Student: The target is 6-carboxy-5,6,7,8-tetrahydropterin synthase from Croceimicrobium, or possibly one domain of it: MKTLARSGHLSISRIFTFEMAHVLSNHHGLCKNLHGHSYKLHISLSGKVIDDPDAANDGMILDFGELKEIVNQHILSKFDHALVVYQKAANAQDLLNLPFERIEVLNFQPTCENLVLHFVHLLELNLPKRIKLHKLRLYETANSYSEWQA

The starting design is a 70-residue minibinder: MSPEQREKYELMKDILAELRAYLKAKGFSEELQDIAVGVYRFFVDQARDNPDVRKMISREVYEGMKERLS

The predicted pose of the binder on its target:
Amino acid sequence: MKTLARSGHLSISRIFTFEMAHVLSNHHGLCKNLHGHSYKLHISLSGKVIDDPDAANDGMILDFGELKEIVNQHILSKFDHALVVYQKAANAQDLLNLPFERIEVLNFQPTCENLVLHFVHLLELNLPKRIKLHKLRLYETANSYSEWQA
Amino acid sequence: MSPEQREKYELMKDILAELRAYLKAKGFSEELQDIAVGVYRFFVDQARDNPDVRKMISREVYEGMKERLS
Repeated sequence: MKTLARSGHLSISRIFTFEMAHVLSNHHGLCKNLHGHSYKLHISLSGKVIDDPDAANDGMILDFGELKEIVNQHILSKFDHALVVYQKAANAQDLLNLPFERIEVLNFQPTCENLVLHFVHLLELNLPKRIKLHKLRLYETANSYSEWQA
Repeated sequence: MSPEQREKYELMKDILAELRAYLKAKGFSEELQDIAVGVYRFFVDQARDNPDVRKMISREVYEGMKERLS
């Protein structure tokens, strides 16, 4: 048994950044305003520290490079530099015809809160079973964020 | 502003003008022209000093605009 064991909970965290734009629509004639943000995504994971002297990941909960690959594949490849369109927005079809390389259609409003919940879902589907998503925080600006915690 | 930064700003103005002209020629409304120009400007402003235009607009549109920019 390792002598490093302690009470409490251990987590690891990694921070990702991406840029995303969306257009809000409402009944007040201001619904055409473009909203773009440089998002900062904080992901915290918990799990058992690997105790296998022969393993490349000995002493880790999860390799940070493996977390990077999962986030790139399932989140950033779709959302980074994307124009995001709410499916039920009045101008949705017109926005889909704009000539951008990456347009993502969502069946929910792309608010900071809904994006956090969506990313939690994507991560829970794609993280290794031994890893638990502990916390996810998404900054929409330097001073404003939404946070989900297990 | 450095001379390099000034050159990039002038190139961006040309690209935005060409994007708007392309969209107008394709029949997009003024509203959609404004949105597209705004989205493109946002991504360029947040990008590093040498943004990859192909990541921001579709290849077909970029190639059509490139002819006018040369």

Where do they meet?

Tutor: Every structure and effect we discuss is predicted, and none rests on binding measurements. The binder's second helix supplies most of the interface. Its I35, A36 and V39 cover a hydrophobic patch of target A21, V23, L34, L95, L98 and F100, while its F42 and F43 lie beside target E19, reaching target H37 and H81 respectively. Binder helices 1 and 3 meet the target loop around P99, and binder loop residue F28 rests on target N97 and L98.

Student: How would you describe the impact of the binder swap V39I on binding?

Tutor: Negligible, the predictions say. Valine in helix 2 touches target A21, L34 and F100. Isoleucine's extra carbon also reaches target L83, but binder I35 loses target L95. The patch seems to accept either branched side chain, and the starting design remains the current lead.

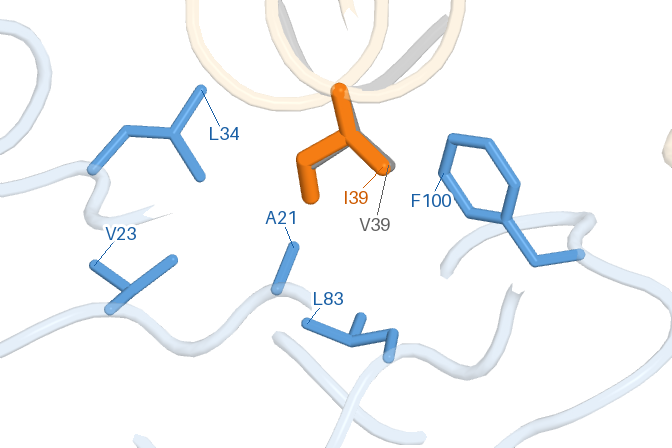
V39I with target A21, V23, L34, L83 and F100, showing the old side chain in gray, the new in orange and target residues in blue. Dashes in these pictures mark polar contacts in a single prediction; only those that persist from model to model count as bonds in the text.

Student: Is the M56E mutant worse at binding than the current lead?

Tutor: No, it is predicted to be equivalent. M56 in helix 3 only grazes target P99, F100 and E101, and glutamate still brushes the latter two. Such faint contact probably explains why the new charge matters little. The swap is not kept.

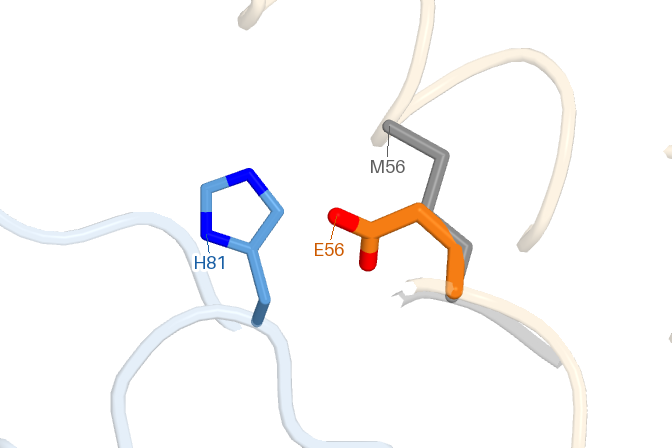
M56E with target H81.

Student: Would moving to the mutant with F28V and F43S improve our hit?

Tutor: No, it is a large predicted setback. Binder F28 covers target N97 and L98, and binder F43 spans target E19, M20, A21, H81 and A82. With both rings gone, the binder cannot be placed reliably. Lost packing is the likely cause, though I can't divide the blame between the swaps.

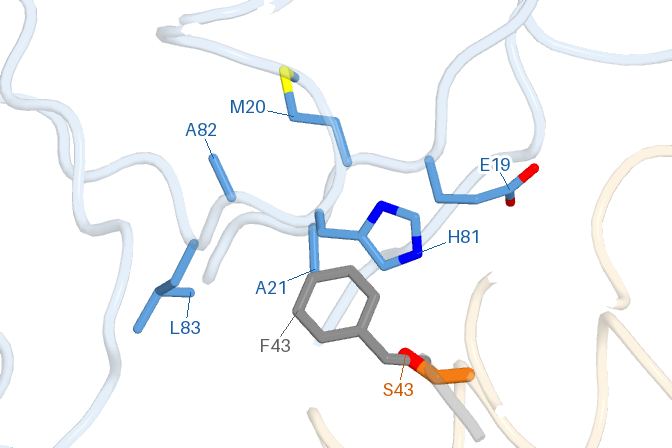
F43S with target E19, M20, A21, H81, A82 and L83.

Student: Can K55R be regarded as beneficial for engaging the target?

Tutor: No, it is computed to be inconsequential. Lysine and arginine are both long and positive, and from this helix 3 position either just skims target E101. The current lead stands.

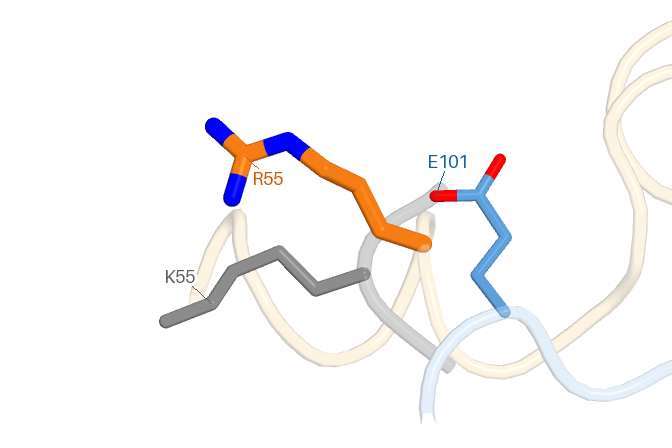
K55R with target E101.

Student: What impact do E31S and R54A have together?

Tutor: Negligible, most likely, so neither is kept. Binder position 31 in helix 2 trades a glancing touch on target N91 for one on G29, and loop position 54 has no lasting contact either way. Binder I57 also comes off target F100, at no evident cost.

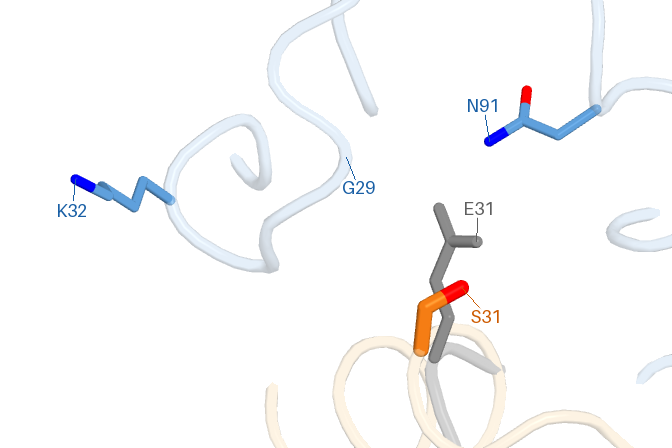
E31S with target G29, K32 and N91.

Student: Is the mutant with K55Q and I57V a worse binder than the current lead?

Tutor: No, it is modelled as equivalent, and the lead is unchanged. In helix 3, glutamine gives up lysine's faint touch on target E101, and the shorter valine hardly reaches target F100. That suggests isoleucine's packing there contributes little.

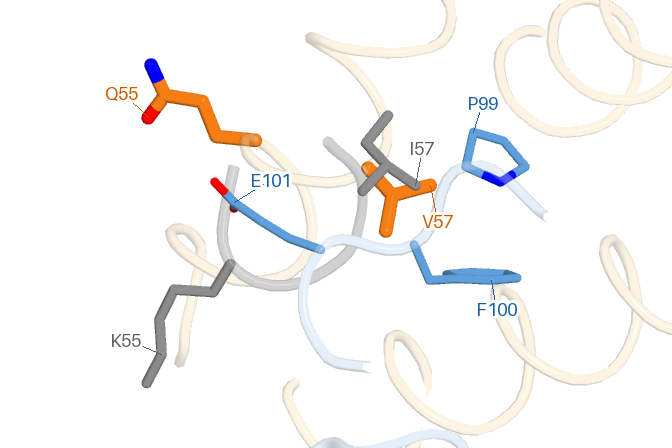
I57V and K55Q with target P99, F100 and E101.

Student: Would replacing the current lead with the I57R mutant improve our hit?

Tutor: Yes, it is a predicted improvement, and becomes the current lead. Arginine gives up isoleucine's contact with target F100 and finds no steady partner, but the binder shifts. Binder Y22 now meets target P99, binder L23 meets target L98, and the backbone of binder F43 hydrogen-bonds to target H81. In exchange, binder S58 and V61 leave target P99, and binder I35 leaves target L95. The benefit presumably comes from this new seating.

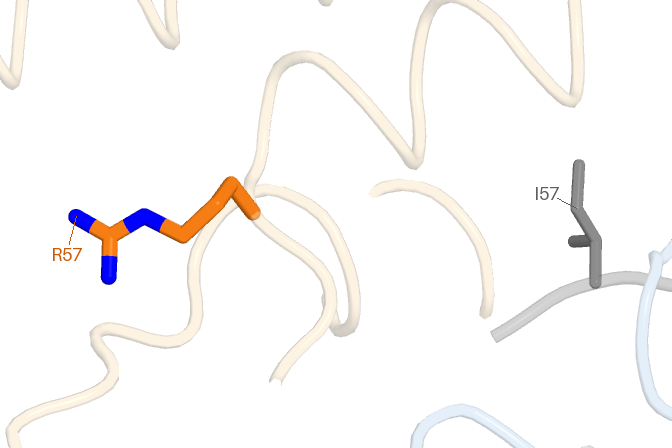
I57R with the old binder laid onto the new pose, and no target residue near enough to draw.

Student: Can F28Y with R68Y be regarded as beneficial?

Tutor: No, the pair is predicted to be highly detrimental. R68 in helix 3 hydrogen-bonds to the backbone of target P99 and lies along P99, F100 and E101; tyrosine keeps only the P99 packing. Binder Y28 adds a hydrogen bond to the backbone of target N97, yet binder Y22 and L23 lose their new contacts. The hold on this target loop appears to loosen, through either swap or both.

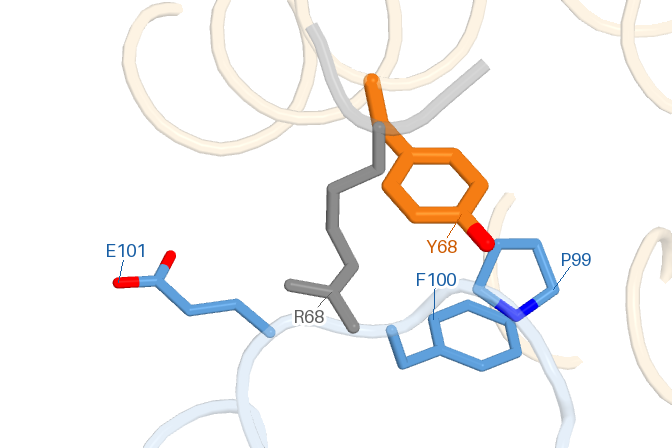
R68Y with target P99, F100 and E101.

Student: How would you describe the impact of F28Y alone?

Tutor: Negative, most likely. The ring still rests on target N97 and L98 and gains that hydrogen bond, but salt bridges vanish between binder R48 and target E19, and between binder D52 and target R14. The local contacts don't explain the decline. A hydroxyl must shed water to enter an interface, and perhaps its new bond doesn't repay that cost.

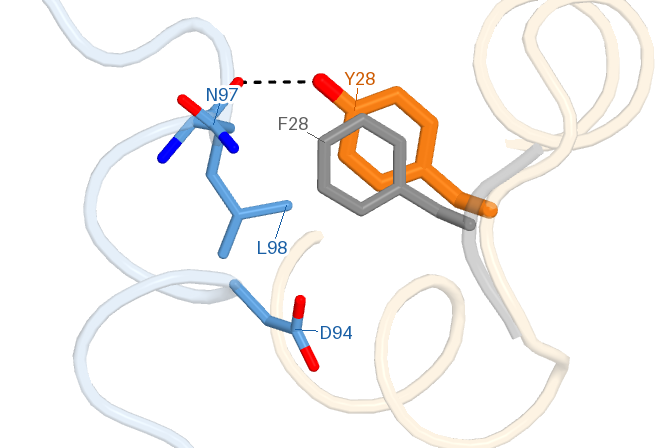
F28Y with target D94, N97 and L98.

Student: Is the mutant with R48K and V53M worse at binding than the current lead?

Tutor: Yes, it is predicted to be worse. R48 in helix 2 forms a salt bridge with target E19, which lysine fails to keep despite having the same charge. In the following binder loop, methionine loses valine's contact with target L76, and binder D52 parts from target R14. Either swap could be unsettling this stretch.

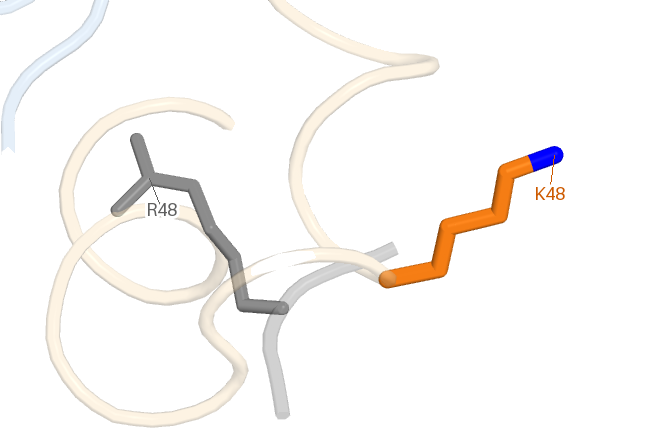
R48K with the old binder laid onto the new pose, and no target residue near enough to draw.

Student: Would adopting Y22W and R68Y improve our hit?

Tutor: No, the prediction is a setback. Tryptophan in helix 1 sits on target P99 as tyrosine does, while binder Y68 again lacks arginine's hydrogen bond and its reach to target F100 and E101. The salt bridges of binder R48 and D52 also go. R68Y is a reasonable suspect, although it hasn't been isolated.

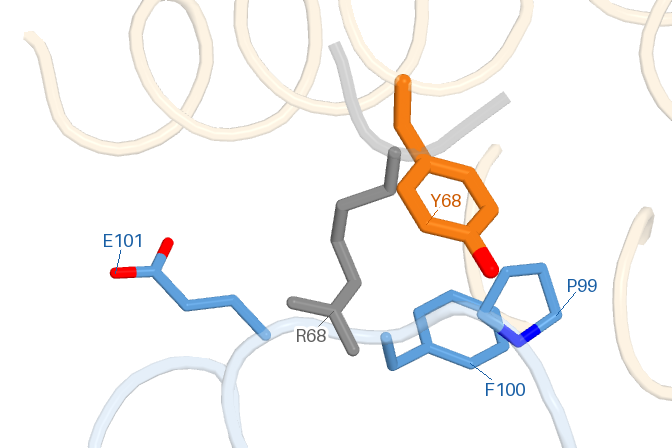
R68Y with target P99, F100 and E101.

Student: Are Y40F and R54D beneficial for engaging the target?

Tutor: Yes, they are predicted to be beneficial, and both join I57R in the current lead. Position 40 in helix 2 sheds its hydroxyl and stays against target F100, while binder loop position 54 still has no steady partner. Nearby, binder D52 trades its salt bridge with target R14 for one with target K40 and gains a backbone hydrogen bond to target T17. Binder V53 settles on target E19 as binder Q46 loses its packing there and R48 its salt bridge. The rearranged loop may help, but neither swap can take sole credit.

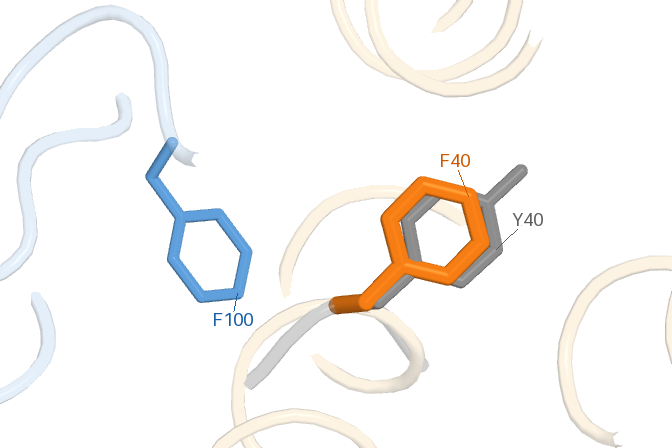
Y40F with target F100.

Student: What is the impact of N50R together with R57E?

Tutor: Negative, most likely. Binder loop residue N50 only brushes target S38, whereas arginine hydrogen-bonds to target T17 and pairs with target E19. However, in the current lead binder R57 lies on target H81 and forms a salt bridge with target E101, albeit near the target's positive R102. Glutamate keeps none of that, and binder F40 loses target F100. The losses seem to outweigh the new polar contacts.

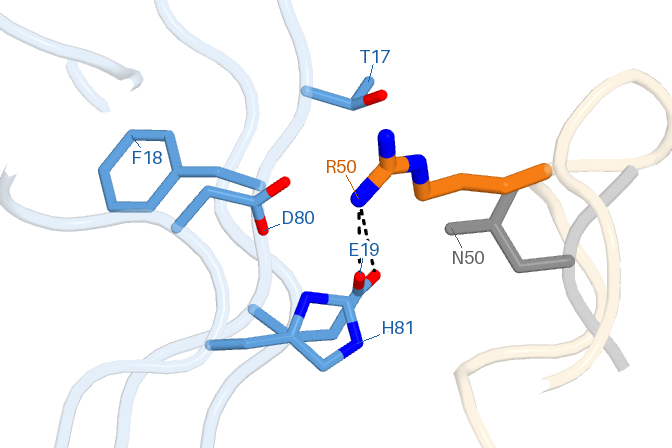
N50R with target T17, F18, E19, D80 and H81, the old binder laid onto the new pose.

Student: Does the mutant with I35M and V53A bind worse than the current lead?

Tutor: No, it is expected to be equivalent, so the lead stays. Methionine in helix 2 keeps target L95 and exchanges target L30 for V23, one greasy neighbour for another. Alanine in the loop hardly reaches target E19, which valine packs against. Both positions look fairly tolerant, unless opposing effects cancel.

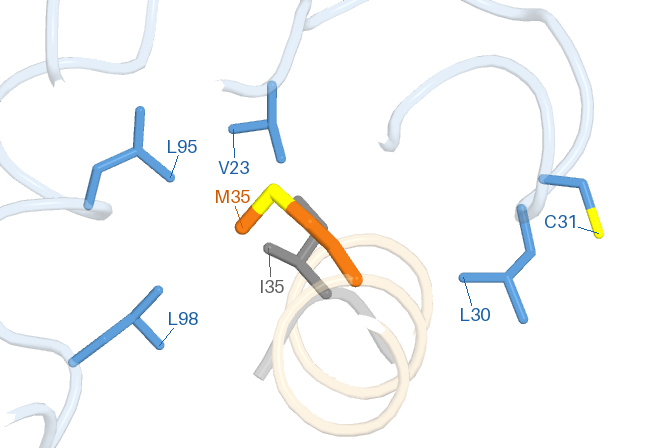
I35M with target V23, L30, C31, L95 and L98.

Student: Would switching to the mutant with F28Y and R57Y improve our hit?

Tutor: No, it is a large computed setback. Binder Y28 again bonds to the backbone of target N97, but binder Y57 loses arginine's contacts with target H81 and E101. The binder loop also lets go of target T17, K40 and E19. F28Y hurts an earlier lead on its own, and removing the arginine plausibly adds to the damage.

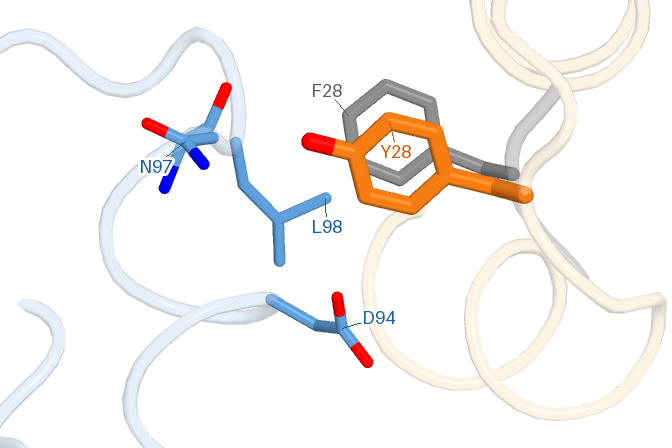
F28Y with target D94, N97 and L98.

Student: Can G38A with V61F be regarded as beneficial?

Tutor: Yes, the predictions favor it, and both swaps enter the current lead. V61 in helix 3 touches target H81, and the larger phenylalanine spans both H81 and F100. Position 38 in helix 2 only skims target L34 either way, though alanine generally steadies a helix better than glycine. Among other shifts, binder L19 gains target P99 and binder S58 loses a hydrogen bond to target H81. The ring's wider packing is an attractive explanation, but alanine may contribute too.

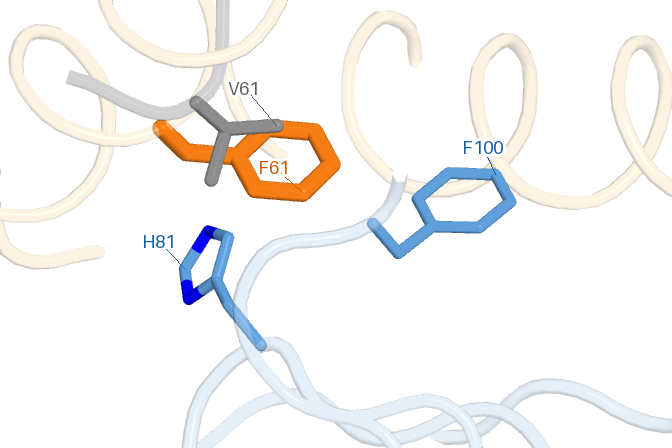
V61F with target H81 and F100.

Student: How would you describe the impact of F42G and D52L on binding?

Tutor: Strongly negative, by prediction. Glycine removes the ring lying against target G36 and H37, and may weaken helix 2. Leucine in the loop cannot replace aspartate's salt bridge with target K40, and the backbone bond to target T17 goes too. Neither new residue holds a steady contact, so both may share the blame.

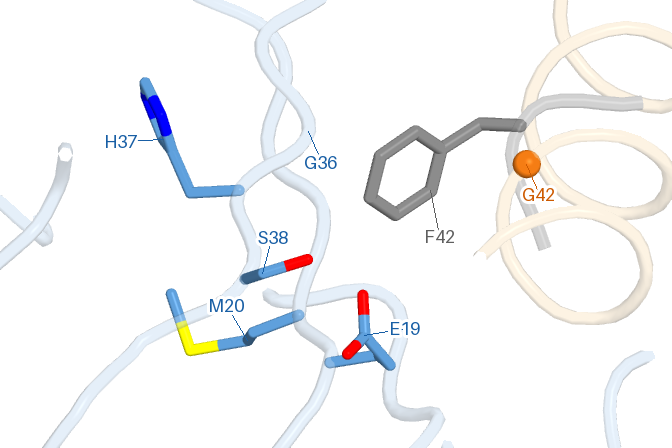
F42G with target E19, M20, G36, H37 and S38.

Student: Is the mutant with F28Y and M65A worse than the current lead?

Tutor: Yes, it is modelled as far worse. M65 in helix 3 lies across target P99 and F100, whereas alanine scarcely reaches P99. Binder Y28 makes its usual bond to target N97. Binder R68 picks up packing on target P99 and F100, apparently without making up for the tyrosine and the missing methionine.

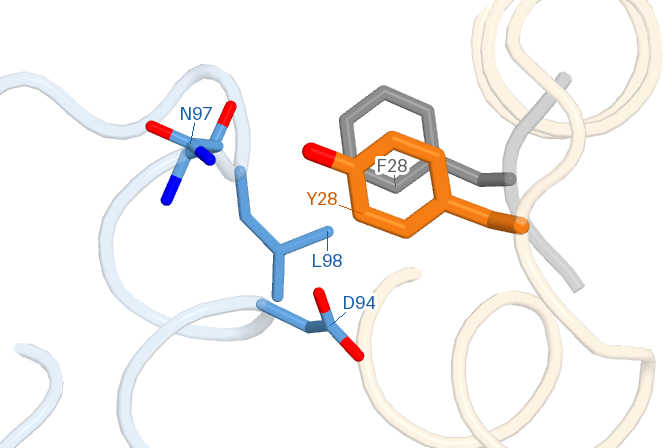
F28Y with target D94, N97 and L98.

Student: Would taking I15F with F28Y improve our hit?

Tutor: No, it is a predicted setback. Position 15 in helix 1 has no stable target contact with either side chain. Binder Y28 bonds to target N97 again, while binder L19 and L23 lose target P99 and L98 respectively. A new salt bridge from binder R57 to target D80 doesn't rescue it. The result resembles F28Y alone, leaving the role of I15F unclear.

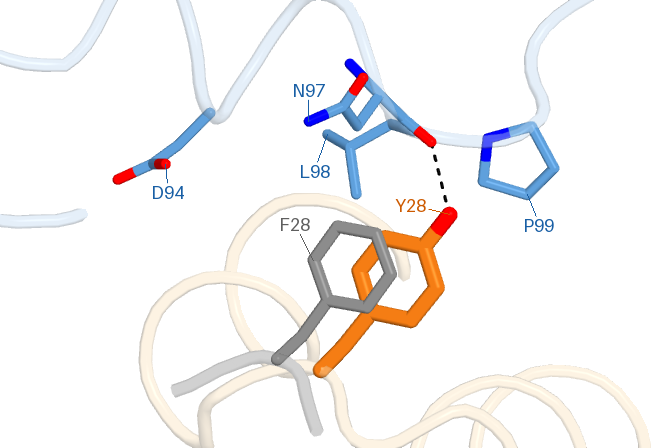
F28Y with target D94, N97, L98 and P99.

Student: Which design is best overall?

Tutor: The one carrying G38A, Y40F, R54D, I57R and V61F. It is predicted to be far better than the start, with a confidently modelled interface: MSPEQREKYELMKDILAELRAYLKAKGFSEELQDIAVAVFRFFVDQARDNPDVDKMRSREFYEGMKERLS

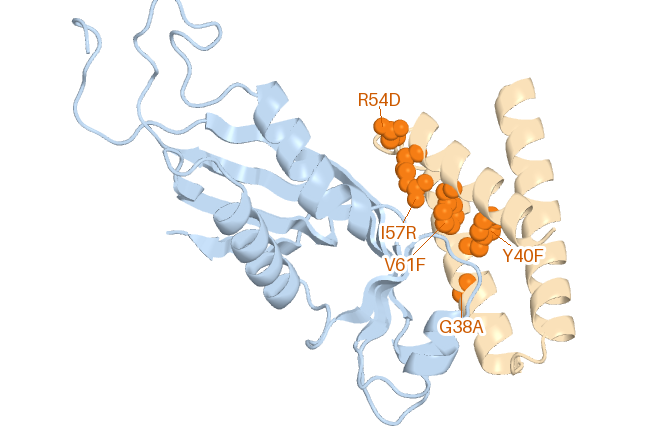
The final complex, with the target pale blue, the binder pale orange and side chains that differ from the start as orange spheres.

Student: So what does this target want from a binder?

Tutor: The predictions favor a broad hydrophobic face with phenylalanines spread across it: binder F28 on target N97 and L98, binder F42 on target G36 and H37, and binder F43 on target E19, M20 and H81. Between them, binder positions 35 and 39 suit aliphatic side chains, with some latitude in shape. The favored design also surrounds target P99 and F100 with nonpolar and aromatic groups, including binder L19, Y22, L23, F40, F61 and M65.

Around that core, the predictions favor binder D52 pairing with target K40, binder R57 beside target H81 and E101, and binder R68 bonding to the backbone of target P99. Much of this evidence comes from paired swaps, so individual contributions remain uncertain.

They argue against tyrosine at binder position 28, despite its extra hydrogen bond, and against mutants that shrink the interface rings or M65, or replace D52, R57 or R68. Swaps at lightly touching binder positions such as 55 and 56 change little. Judge any added contact by what the rest of the interface is predicted to give up for it.